The binder covered a patch of a bacterial thioredoxin domain-containing protein where a short helix met neighboring loops, a surface that mixed nonpolar side chains, small residues and positive charges. All structures and binding outcomes described here came from computation, not experiment.

Target: MLYYKSYGRQGLKQSAAVGARPLPTWRYRKNPLKKRSQAMAEINWRDSWDSALEEAKKENRRVLLELYMDGCPHCMRLHSETHADAGVVQEVNSKYIPVRLDGRKNMDIVKKFNVTGAPTTLVFEADGQEVQRFPGYYSPADYLKQLEKAG

Starting binder, a 71-residue minibinder: DPNLSPEERRRIVDRAVRDAVGRLEQALRAPPEERRRLFNETARALDPVGPYLTEFQKAILSSRFQDLAQQ

In the starting model, binder helix 3 lay against target loop residues M69, G103, R104 and V115 to A118, and target helix residues M107, V110 and K111. It also reached target Y4, while binder helix 1 rested on target T116. Each design below carried one binder mutation and was compared with the current lead.

The first mutation, I60V, shortened a helix 3 side chain that lay against target V110 and T116. It was predicted to boost binding and became the current lead. The binder shifted, V60 met target M107 instead, and binder R18 left T116. The smaller nonpolar residue may have let the helix settle more favorably.

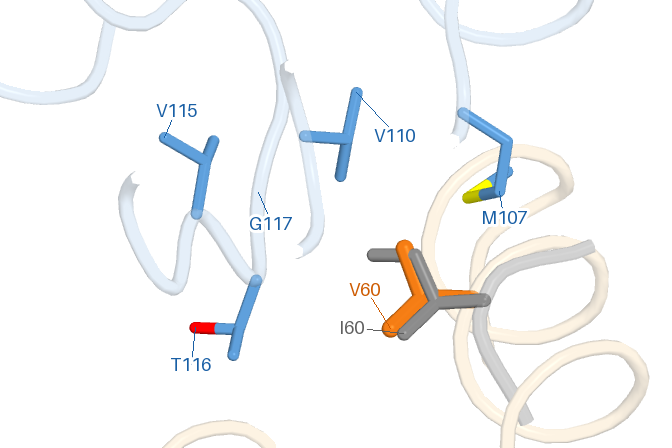
I60V near target M107, V110 and T116, with the old side chain in gray, the new one in orange and target residues in blue. The close-ups each come from a single predicted structure, whose polar contacts are dashed; the discussion ignores those that don't recur across predictions.

E25Q removed the charge from a helix 1 residue that only grazed target N114. The design outperformed the current lead in silico, and Q25 was carried forward alongside V60. The glutamine touched N114 just as lightly, so the contacts did not explain the gain.

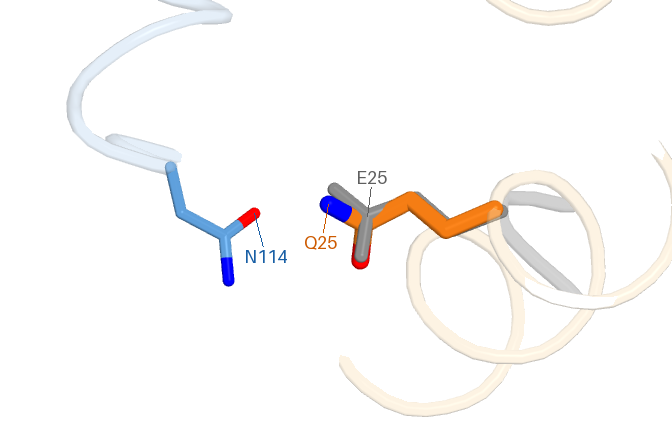
E25Q beside target N114.

In helix 3, A59M enlarged an alanine that made faint contact with target M69 and M107. This design ranked far worse. No reliable binding pose emerged, suggesting that there was too little room for a long side chain.

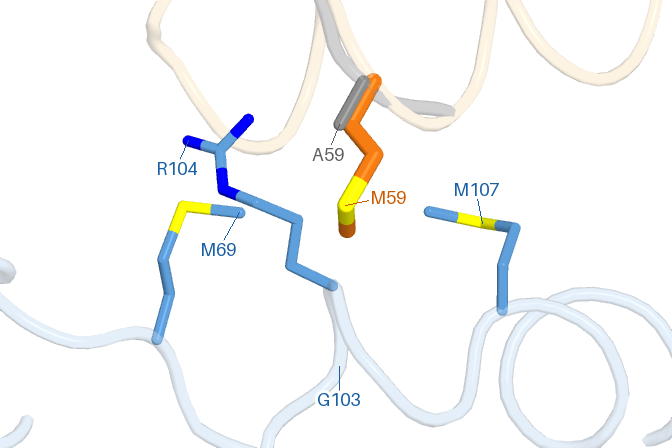
A59M laid onto the earlier pose, with target M69, R104 and M107.

F56D replaced the helix 3 ring that nestled among target M69, V110 and the loop from V115 to A118. Predicted binding diminished sharply, and the complex could not be modelled with confidence. Aspartate would probably have left this largely nonpolar pocket underfilled while burying a charge in it.

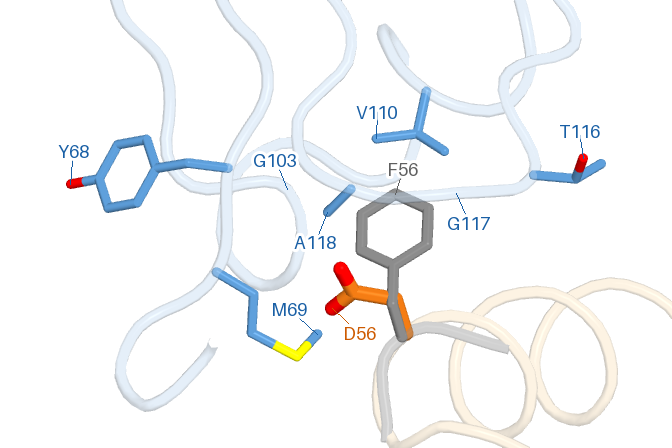
F56D laid onto the earlier pose, with target M69, V110 and T116 to A118.

F56Y added a hydroxyl to the same ring, enclosed by target M69, V110 and the loop. The design underperformed badly in silico and had no dependable pose. The pocket apparently lacked either space or a hydrogen-bond partner for the extra polar group.

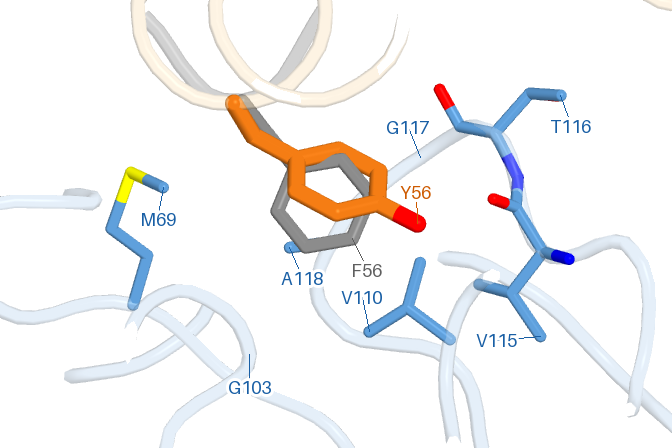
F56Y laid onto the earlier pose, with target M69, V110 and V115 to A118.

E55Q neutralized a helix 3 glutamate that had begun with a salt bridge to target R104 but, in the current lead, only brushed R104 and M69. The ranking was essentially unchanged, and E55 was kept. Q55 leaned on M69 in a shifted pose, suggesting that the charge mattered little at this stage.

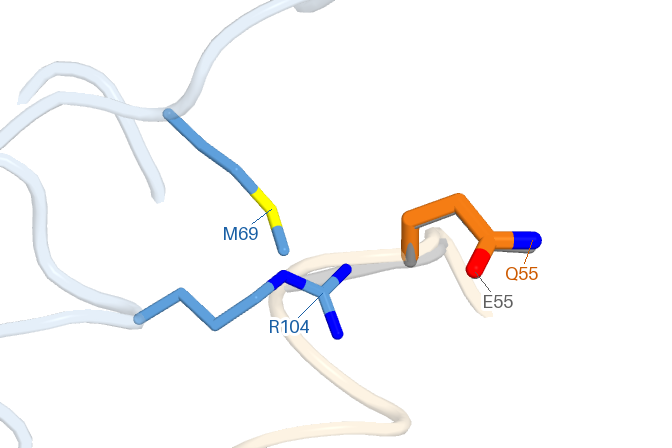
E55Q with target M69 and R104.

R64P altered a helix 3 arginine that lay along target K111 and hydrogen-bonded to its backbone. It was predicted to diminish binding greatly. No convincing pose remained; proline could not supply the side-chain hydrogen bond and may also have distorted the helix.

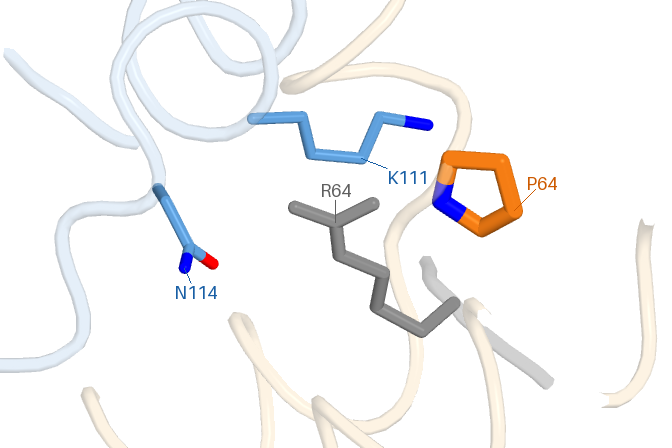
R64P laid onto the earlier pose, with target K111 and N114.

A59E placed an acid where alanine had skimmed target M69 and M107. The design ranked worse, even though E59 lay against target R104 and formed a salt bridge with it. As with methionine, the added bulk probably carried a cost, which the charge pairing did not fully repay.

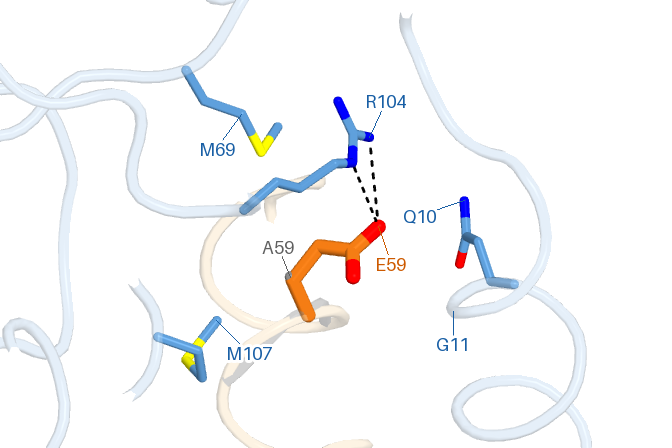
E59 and the earlier A59 overlaid in the new pose, with target M69, R104 and M107.

R64D reversed the charge of the residue that contacted target K111 and bonded to its backbone. The result ranked far below the current lead. D64 scarcely reached K111, despite their opposite charges. Arginine's length and ability to donate hydrogen bonds seemed to count for more than charge complementarity.

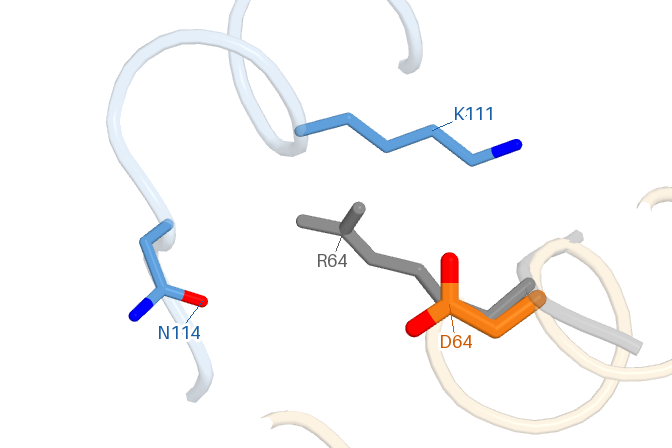
R64D with target K111 and N114.

F56K put a flexible cation in place of the ring held between target M69, V110 and the loop. A large drop in binding was predicted, with no trustworthy pose. Lysine likely could not reproduce the ring's flat packing, and its charge would have been costly to bury.

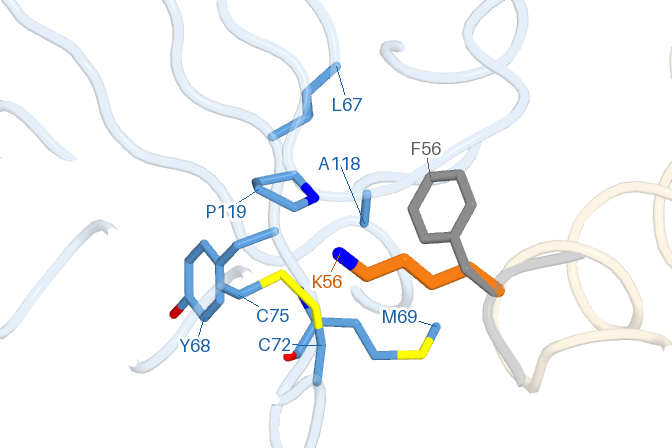
F56K laid onto the earlier pose, with target Y68, M69, A118 and P119.

L68V trimmed a residue near the end of helix 3 that had no consistent contact with the target. It outperformed the current lead in silico, so V68 joined V60 and Q25. The valine made no steady contact either, but the pose shifted, and any benefit was presumably indirect. In this new lead, binder E55 again paired with target R104, and binder R64 also hydrogen-bonded to target N114.

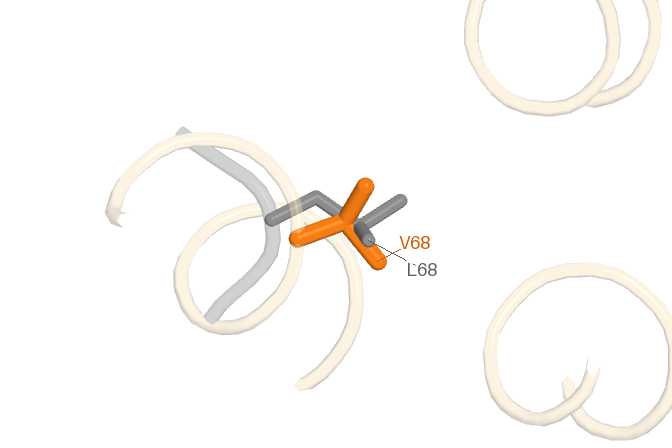
V68 and the earlier L68 overlaid in the new pose, with no target residue close enough to draw.

Q66L made a helix 3 position nonpolar; the glutamine had no lasting contact with the target. The mutation was predicted to diminish binding. The pose moved without L66 finding a steady partner, leaving the contacts uninformative about the cause.

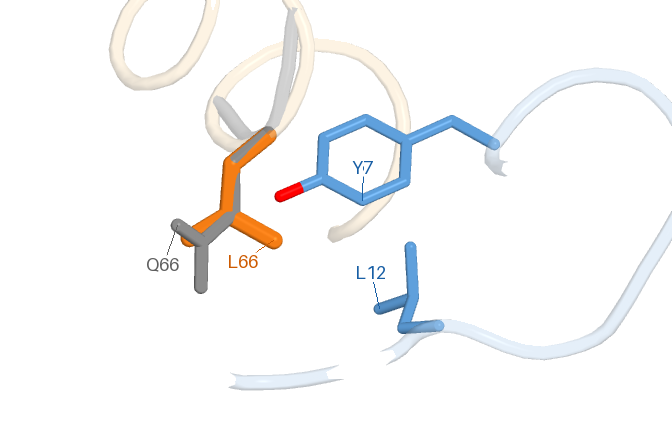
L66 and the earlier Q66 overlaid in the new pose, with target Y7 and L12.

S63Y enlarged a helix 3 serine that sat against target M107 and K111 and hydrogen-bonded to K111. This design underperformed by a wide margin in silico. Y63 still touched both residues, but the hydrogen bond disappeared, as did the salt bridge from binder E55 to target R104. The ring was probably too large for this close approach.

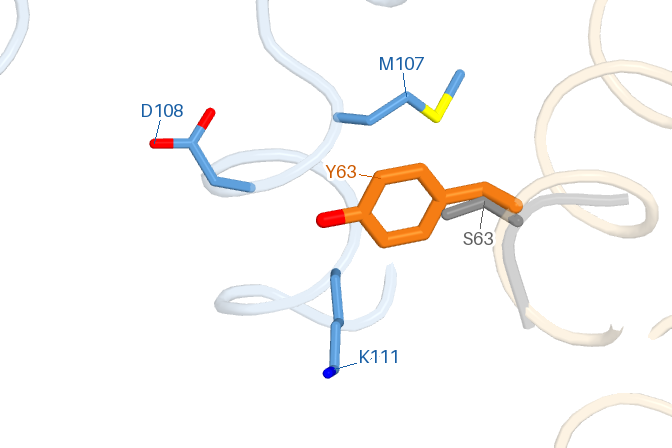
S63Y with target M107, D108 and K111.

R64A truncated the arginine that lay on target K111 and hydrogen-bonded to both its backbone and target N114. The design ranked much worse. A64 hardly touched K111, and the binder moved: its V17 and R18 gained contacts with target T116 and N114, respectively, while its V21 left T116 and its E55 lost the salt bridge. Together with proline and aspartate, alanine pointed to the arginine's hydrogen bonding as an anchor.

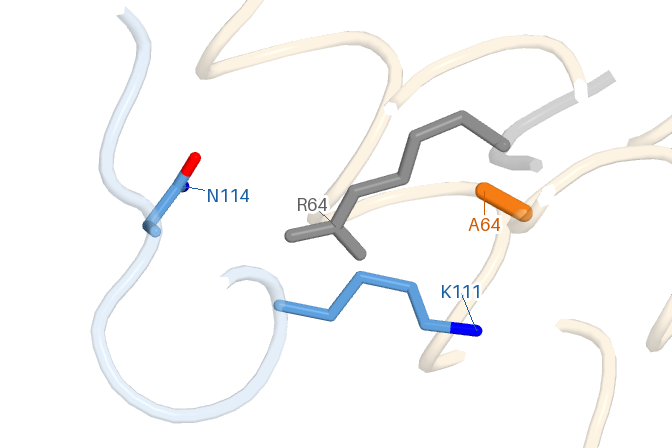
R64A with target K111 and N114.

In helix 2, L46F introduced a ring at a position with no persistent target contact. It ranked worse than the current lead. F46 gained no steady contact, the pose shifted, and binder E55 lost its salt bridge to target R104. The ring may have disturbed the binder's own packing.

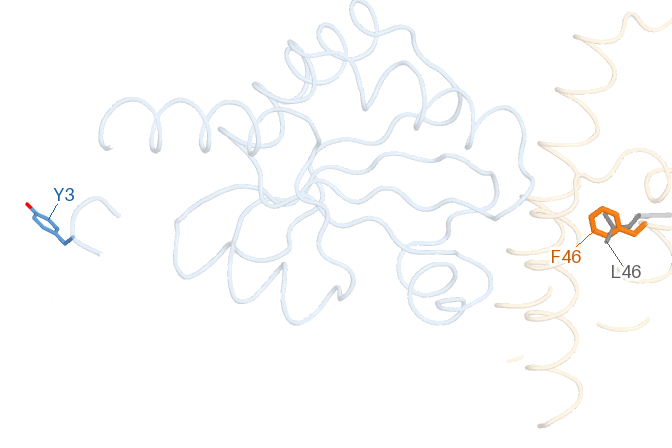
L46F with target Y3.

F56V substituted a small, branched hydrophobe for the ring contacting target M69, V110 and V115 to A118. It was predicted to diminish binding severely, and no credible pose was found. Nonpolar character alone appeared insufficient, and all the substitutions here were consistent with a pocket closely matched to phenylalanine.

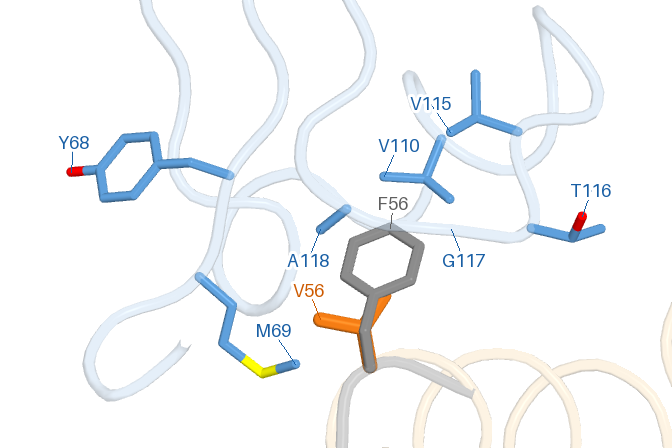
F56V laid onto the earlier pose, with target M69, V110 and V115 to A118.

N40D added a negative charge in helix 2, where the asparagine did not regularly touch the target. The design performed about as well as the current lead in silico and was not adopted. D40 likewise stayed out of steady contact, which probably explained the tolerance.

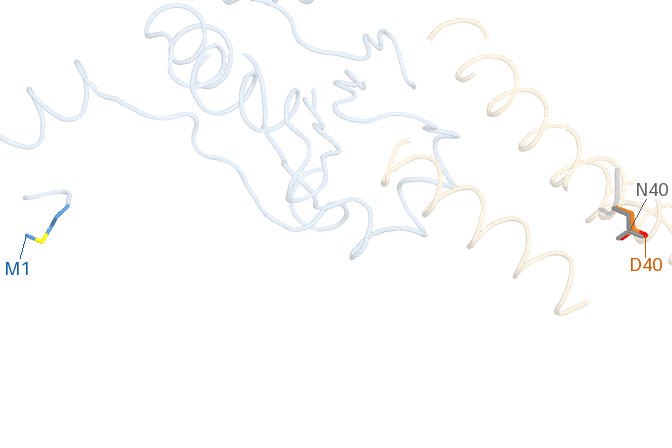
N40D with target M1.

Q66E exchanged the helix 3 glutamine, which had no stable target contact, for its acidic counterpart. Predicted binding held level, and Q66 was retained. E66 formed no lasting contact either. Set beside the leucine result, this suggested a preference for a polar residue, whether charged or neutral.

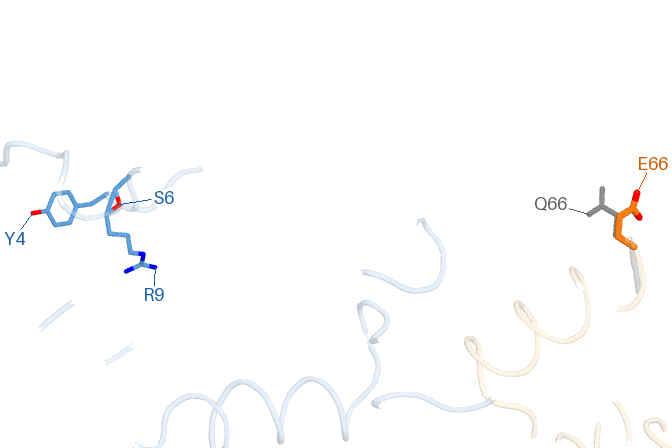
Q66E with target Y4, S6 and R9.

L46M gave helix 2 a more flexible hydrophobe in place of a leucine without steady target contact. It ranked about the same, and L46 stayed. M46 did not engage the target, and the salt bridge from binder E55 to target R104 was again lost. That loss alone was therefore unlikely to explain the L46F result; methionine may simply have fitted the binder better than a rigid ring.

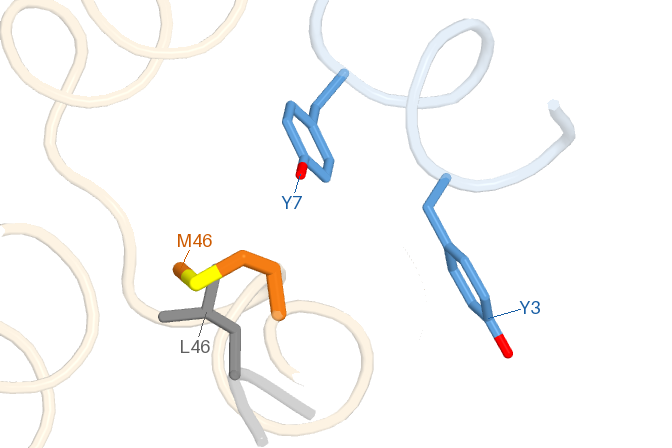
L46M with target Y3 and Y7.

The best design overall combined I60V, E25Q and L68V. It ranked far better than the starting binder, and its interface was predicted with confidence.

Final binder: DPNLSPEERRRIVDRAVRDAVGRLQQALRAPPEERRRLFNETARALDPVGPYLTEFQKAVLSSRFQDVAQQ

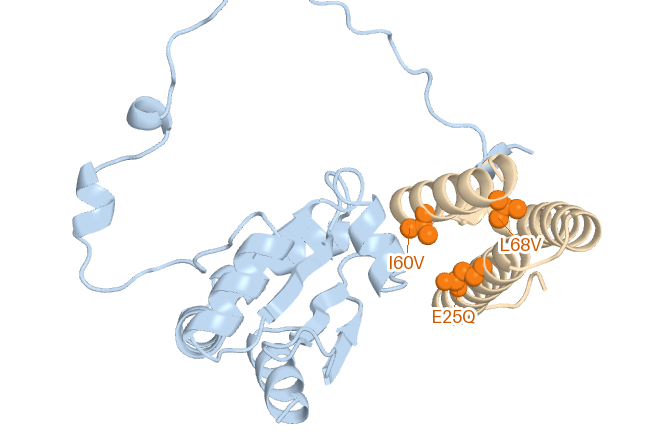
The final complex, with the target in pale blue, the binder in pale orange and the side chains that differ from the start as orange spheres.

The predictions favored a binder that gripped this target mainly through helix 3. Position 56 needed phenylalanine in the pocket formed by target M69, V110 and V115 to A118; charged, smaller or hydroxylated replacements all fared poorly. Position 64 called for arginine, reaching the backbone of target K111 and bonding to N114. Between them, compact residues were preferred: alanine at 59, valine at 60 against target M107, and serine at 63 hydrogen-bonding to target K111.

Around this core, the final model placed binder V21 on target T116, binder S62 and F65 on target Y3, and binder D67 in a salt bridge with target K111, although none was tested by mutation. The salt bridge from binder E55 to target R104 appeared dispensable. At or beyond the edge of the interface, the predictions favored Q25 and V68, a polar residue at 66, and leucine or methionine over phenylalanine at 46. Above all, they argued against altering F56 or R64, or adding bulk at 59 or 63, even where it offered a new salt bridge.